Substitutions in a nanobody designed against RraB

The target is RraB from Rhodobacterales, a protein inhibitor of ribonuclease E; the sequence may cover just one domain. The site combines a helix face, exposed strands and neighbouring loops. All structures and binding outcomes here are computed predictions, with nothing measured.

Target: MDPDLEKQRNETFWVFNDIASKNPIPEMAIVDFHMIPSNSHAEWEKMSKELQGQGFTVERHDDPEGPTMEIRTRPLALSAEVIWEYEERLTLLARRYNFKPDGWGFSGVSTNEGFVGV

Starting nanobody: QVQLQESGGGLVQAGGSLRLSCAASGSTFIIFYMGWYRQAPGKEREFVATISLSGSPDYADSVKGRFTISRDNAKNTVYLQMNSLKPEDTAVYYCAVSESFSYRRGGSFDYWGQGTQVTVSS

Modelled complex:
Amino acid sequence: MDPDLEKQRNETFWVFNDIASKNPIPEMAIVDFHMIPSNSHAEWEKMSKELQGQGFTVERHDDPEGPTMEIRTRPLALSAEVIWEYEERLTLLARRYNFKPDGWGFSGVSTNEGFVGV
Amino acid sequence: QVQLQESGGGLVQAGGSLRLSCAASGSTFIIFYMGWYRQAPGKEREFVATISLSGSPDYADSVKGRFTISRDNAKNTVYLQMNSLKPEDTAVYYCAVSESFSYRRGGSFDYWGQGTQVTVSS
């Protein structure tokens, strides 16, 4: 068992369920994941290319505390389980390229504007 | 889309107080974050304060202890109480909101107001 991954899962479920218990949550959303270098050997181009090949949008941001990789999904049915499914896979992929997770978020998508590929 | 209307700016003497308001209308989703930024002539826009949906505030060091951000979720309105004003607080103050939730990272703001002038005379 990976204790860091288990802690990460518990935190994601807690955060999402807390928000969902207090607020209306969009049925569909674009989910984003942030990854930061674990060390100076982080392989930005290789990781970005693999993620883009899987259909993710990938952007680099140069924040004052250091660069971050933002990874955005296509519109998804929003739930804690779906967020964790992607977060877990992306975390394991990121470790192979010397990145580690640094949070996630979501932006609601209306049926008129955001769903592509119908 | 979300439209923002700031009010409460004006001319005030150093040491004085002002209260800014910003009402958001036309939102499709919950407004998770509301905030204030400012821009003085010839300077880049700078962060002043943000407030989360639950009411947790964050402040730039230059305004800590003098400014208080708050929000009224029923009215989708954010406020900035500015006390002990200094000439260096002179700027156009912009309201900003985000309909995006973000865990661990500050989100970018999706919508911006047109700004309200605050002028602090010495």

Numbering runs sequentially along each chain, not by an antibody scheme. Substitutions are always in the nanobody, and target residues are labelled as such. Each variant is built on and compared with the incumbent, the best design so far.

1. F101P/Y103H. In CDR3, F101 packs against target V15, I19, W104 and F106, while Y103 touches target V15 and W104 and hydrogen-bonds to target E11. Predicted affinity falls relative to the incumbent. The pose shifts, proline keeps only target I19 and F106, and histidine misses target E11. The smaller side chains probably cover this hydrophobic surface less well.

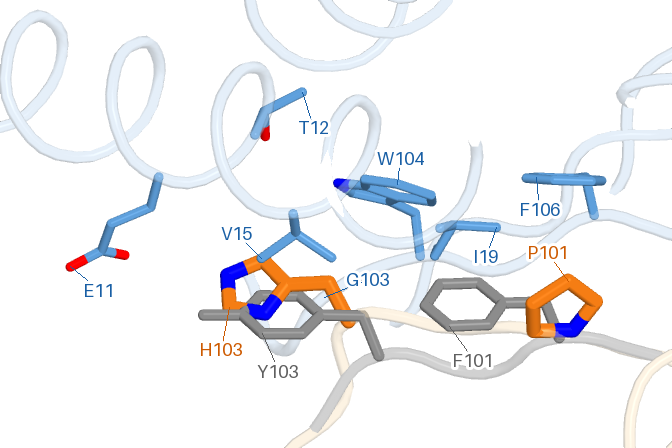
F101P/Y103H near target E11, V15, I19, W104 and F106, with old side chains gray, new ones orange and target residues blue. Here and below, any dashes link polar atoms that lie close in one sampled model; the text goes by what most predictions agree on, which may be fewer bonds.

2. I30P/G107P. I30, in CDR1, rests on target N23 and P24; G107, in CDR3, has no steady contact. The modelled complex seems more tightly bound, and this becomes the incumbent. P30 keeps target P24, P107 still makes no steady contact, and nanobody L53 now reaches target N23. Either proline might help by stiffening its loop.

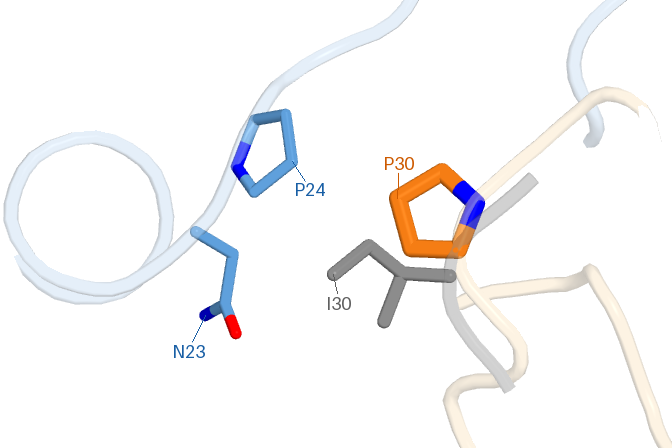
I30P beside target N23 and P24.

3. F29I. The CDR1 ring lies across target P26, G108 and V109. The change is predicted to hurt badly. Isoleucine reaches only target G108, which suggests that this patch needs a broad side chain as well as a hydrophobic one.

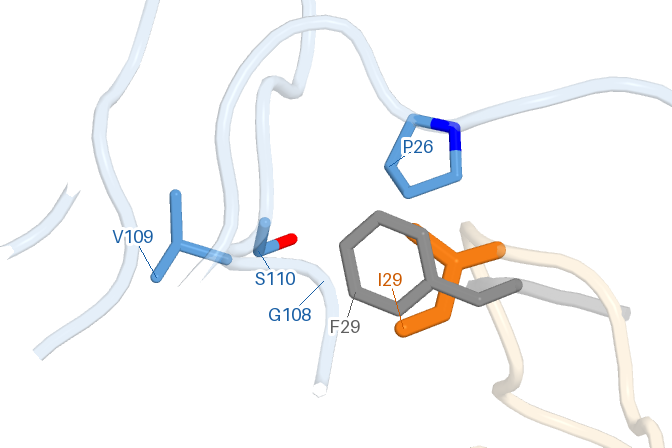
F29I with target P26, G108 and V109.

4. F101Y/Y103D. Both original rings sit against target V15 and W104, and Y103 also bonds to target E11. Predicted affinity drops sharply. Y101 keeps the phenylalanine's contacts, while D103 gains hydrogen bonds to target W104 but loses target V15 and E11. Aspartate is the likelier culprit, since it puts a negative charge near a glutamate and leaves hydrophobic surface uncovered.

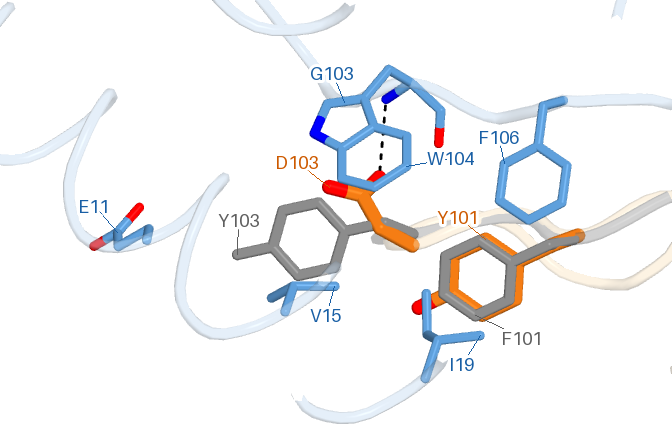
F101Y/Y103D with target E11, V15, I19, W104 and F106.

5. S100L. This CDR3 serine hydrogen-bonds to target S107. The complex looks far more loosely bound in the model. Leucine packs against target F106 and S107 but has no hydroxyl, and the added packing apparently cannot replace a small polar contact.

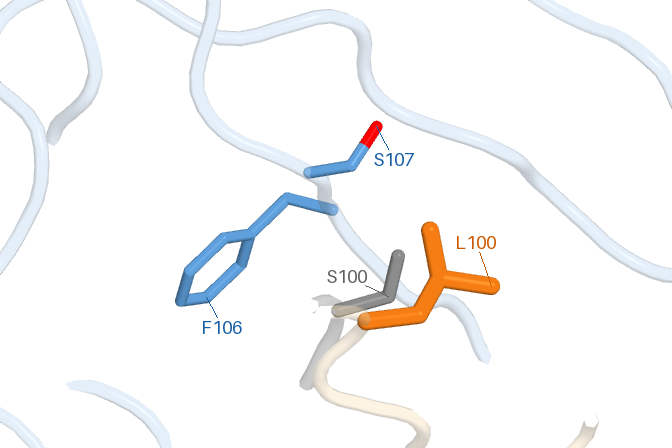
S100L beside target F106 and S107.

6. Y103R/R104L. Y103 contacts target E11, V15 and W104; R104 lies against target G103 and forms a salt bridge with target D102. The pair is predicted to do considerable harm. R103 forms salt bridges with target E11 and E87, and L104 meets target I36 and K100, but in a shifted pose that costs CDR1 several contacts. The new charge pairs probably do not repay the loss of the original fit.

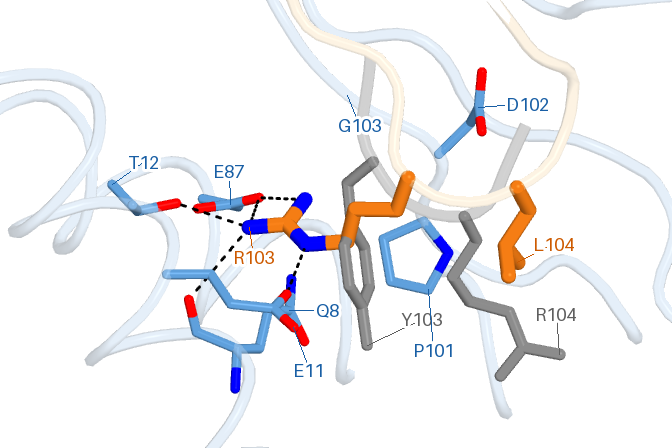
Y103R/R104L with the old binder laid onto the new pose, near target Q8, E11, E87 and D102.

7. F32Y/F101L. F32, in CDR1, touches target F106, as does F101, which also covers target V15, I19 and W104. Computed affinity falls steeply. Y32 adds a hydrogen bond to the backbone of target P24, but L101 loses target V15 and W104, and nanobody F29 slips off target P26. Lost aromatic packing is a plausible cause, though both substitutions may contribute.

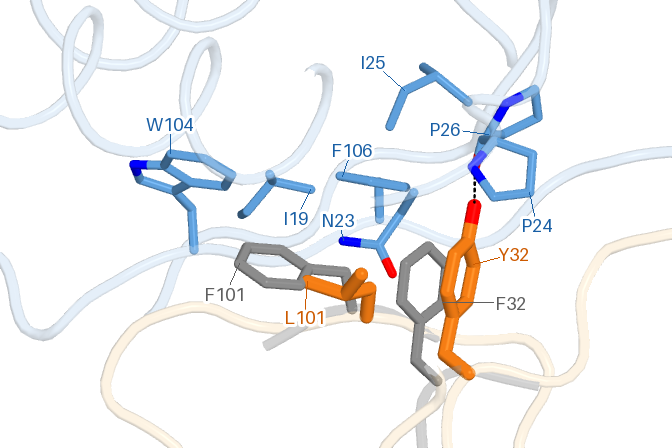
F32Y/F101L with target I19, N23, P24, W104 and F106.

8. L53I. This CDR2 leucine packs against target N23. The predicted complex seems tighter, making this the new incumbent. Isoleucine touches the same residue, so the contacts do not explain the gain; its branching may simply fit better.

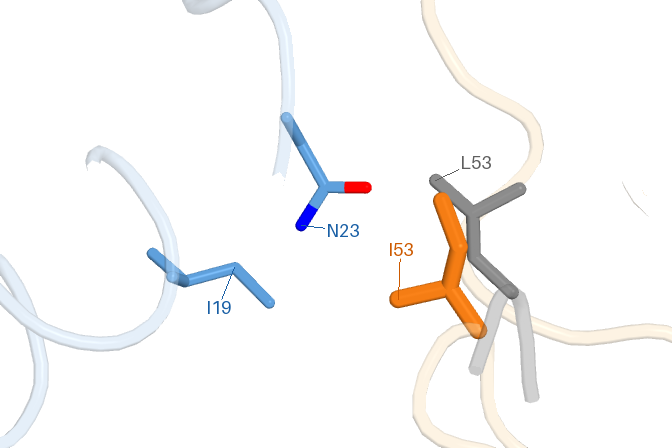
L53I near target I19 and N23.

9. F29P/I53M. F29 spans target P26, G108 and V109, and I53 meets target N23. The changes seem to hurt predicted binding severely. Methionine adds target P24, but proline makes no steady contact and nanobody F32 loses a contact with target I19. Given F29I, removing the ring is the likely main cost.

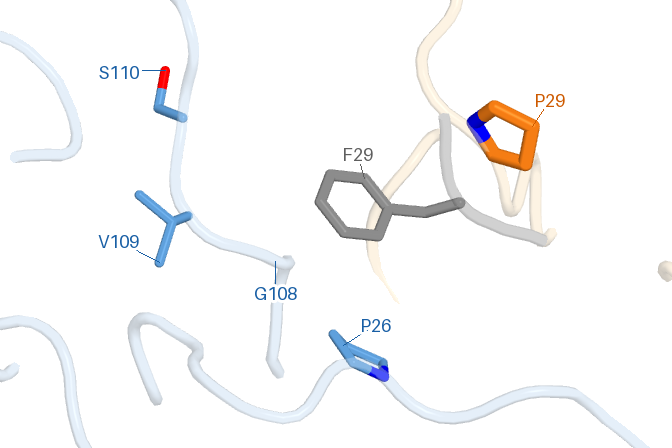
F29P with target P26, G108 and V109.

10. F101L. Here the ring against target V15, I19, W104 and F106 is replaced on its own. Expected affinity falls a long way, and the model finds no reliable binding pose. Leucine appears too small or the wrong shape for this spot, which could also account for variant 7.

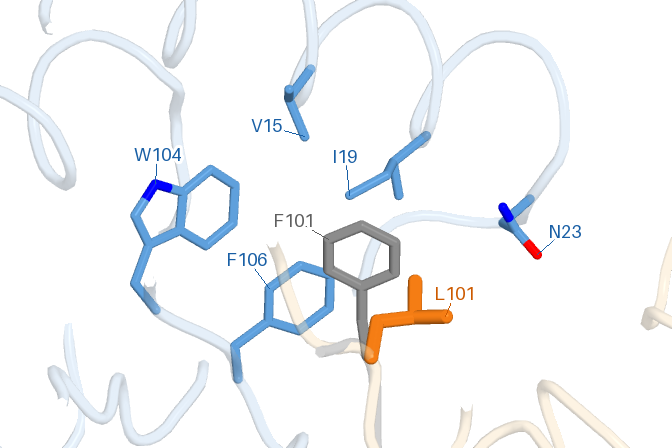
F101L with target V15, I19, W104 and F106.

11. F101N/S102Q. F101 fills that same hydrophobic patch, while S102 only grazes target W104 and G105. The complex is predicted to be much looser, and its geometry is uncertain. A small polar amide at 101 probably suits the patch poorly; the glutamine's share is unknown.

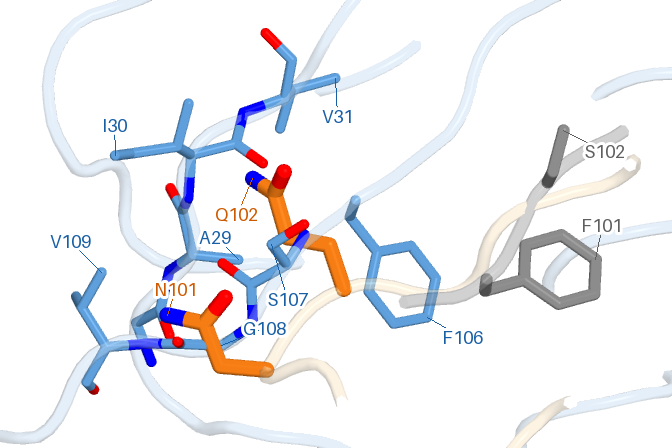
F101N/S102Q laid onto the earlier design's pose, with target F106, S107, G108 and V109.

12. Y103F/R104Y. The tyrosine hydrogen-bonds to target E11, and the arginine pairs with target D102. In the model, the changes seem to hurt. F103 still packs on target V15 and W104, and Y104 on target D102 and G103, but both polar links disappear. Either loss could explain the decline.

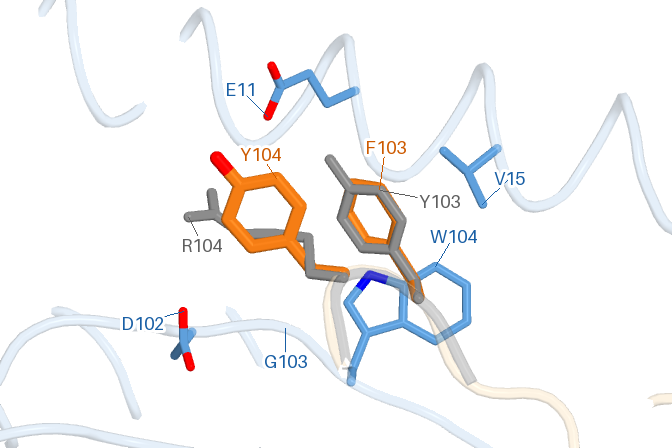
Y103F/R104Y with target E11, V15, D102, G103 and W104.

13. S100T/Y103R. The original hydroxyls bond to target S107 and E11, respectively. Predicted affinity is much lower. T100 touches target S107 without the hydrogen bond, and R103 lies on target V15 and W104 without pairing with target E11. Chemistry that could make those bonds apparently is not enough without the right geometry.

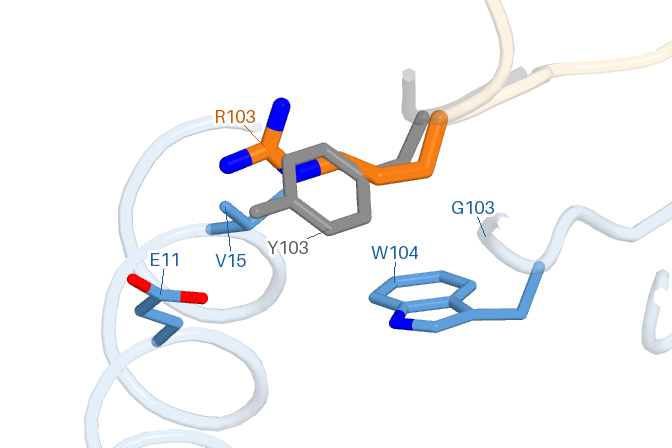
Y103R with target E11, V15 and W104.

14. F29K/S102T. F29 covers target P26, G108 and V109; S102 brushes target W104 and G105. The modelled complex seems more loosely bound. Threonine's contacts are as faint as serine's, while lysine only skims target G108, again pointing to lost packing at 29.

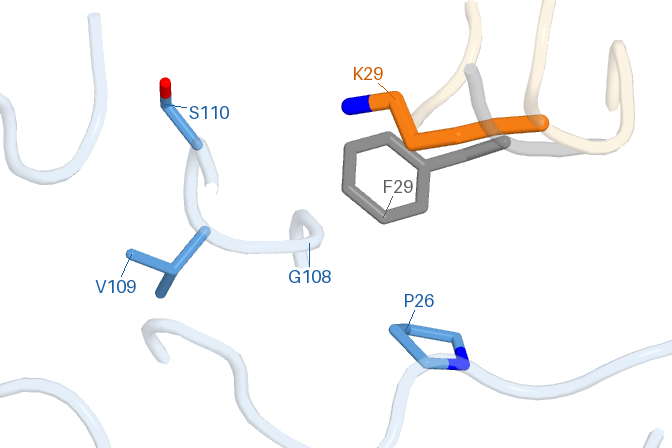
F29K with target P26, G108 and V109.

15. F29S/F32N. These CDR1 rings cover target P26, G108 and V109, and target I19 and F106, respectively. The pair is predicted to hurt greatly, and no dependable pose emerges. Two small polar side chains presumably remove much of the loop's hydrophobic grip.

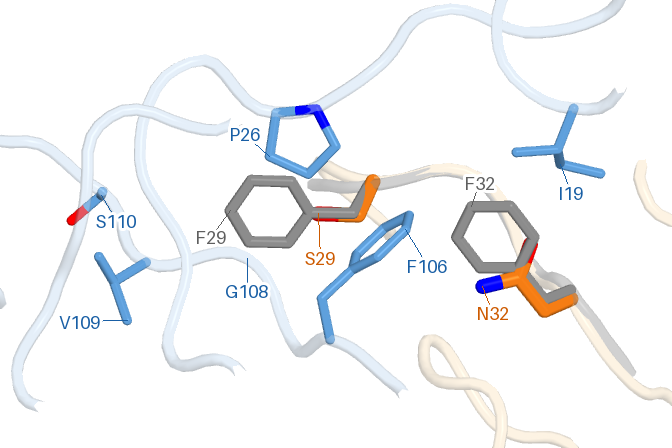
F29S/F32N laid onto the earlier design's pose, with target I19, P26, F106, G108 and V109.

16. F101Y/R104L. F101 packs on target V15, I19, W104 and F106, and R104 forms its salt bridge with target D102. Predicted affinity stays about level, and the incumbent stands. Tyrosine keeps all the ring's contacts, while leucine touches only target G103. Unless the effects cancel, the extra hydroxyl is tolerated and the salt bridge is dispensable. That points to position 103 as the larger problem in variants 4, 6 and 12.

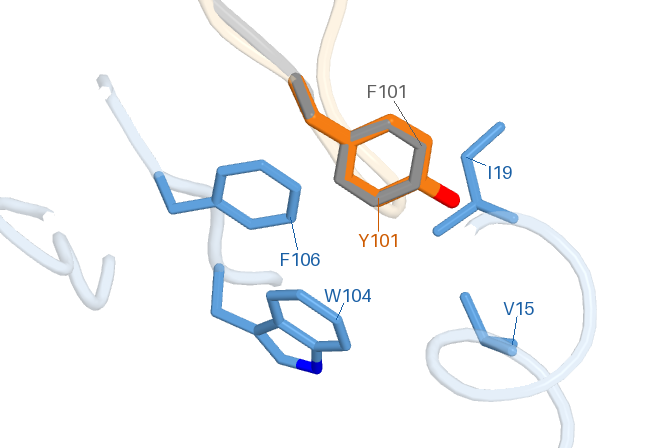
F101Y with target V15, I19, W104 and F106.

The best design is variant 8, carrying I30P/L53I/G107P. It has a confidently modelled interface and is predicted to bind better than the start.

Final nanobody: QVQLQESGGGLVQAGGSLRLSCAASGSTFPIFYMGWYRQAPGKEREFVATISISGSPDYADSVKGRFTISRDNAKNTVYLQMNSLKPEDTAVYYCAVSESFSYRRGPSFDYWGQGTQVTVSS

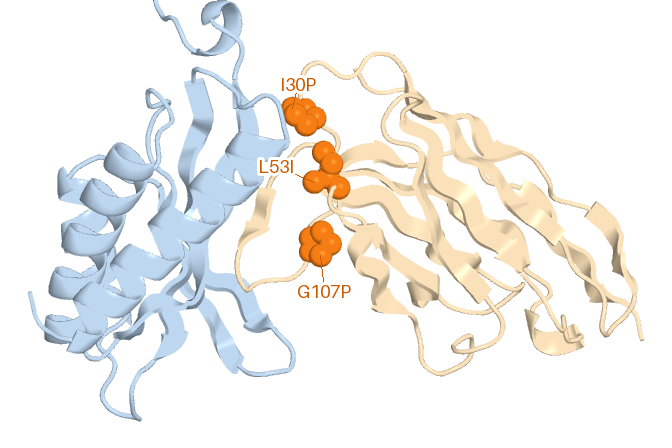
The whole final complex, with the target pale blue, the nanobody pale orange and side chains that differ from the start as orange spheres.

For this target, the predictions favor aromatic side chains on its hydrophobic patches: phenylalanine at nanobody 29 over target P26, G108 and V109, and phenylalanine or perhaps tyrosine at 101 against target V15, I19, W104 and F106. F32 adds to that packing, though it is never changed alone. Nanobody 101 and 103 also make backbone hydrogen bonds to target F106 and W104, pairing CDR3 with the strand.

The favored polar contacts are serine at nanobody 100 for target S107, and tyrosine at 103, which combines packing with a bond to target E11, although every substitution at 103 comes paired with another. Nanobody R104 looks more negotiable, and R105, which pairs with target D63 and D102, is untested. The predicted gains come from the edges, with isoleucine at 53 and the prolines at 30 and 107 taken together. Avoid non-aromatic residues at 29 and 101, extra bulk at 100, charge at 103, and trading the established fit for new polar contacts.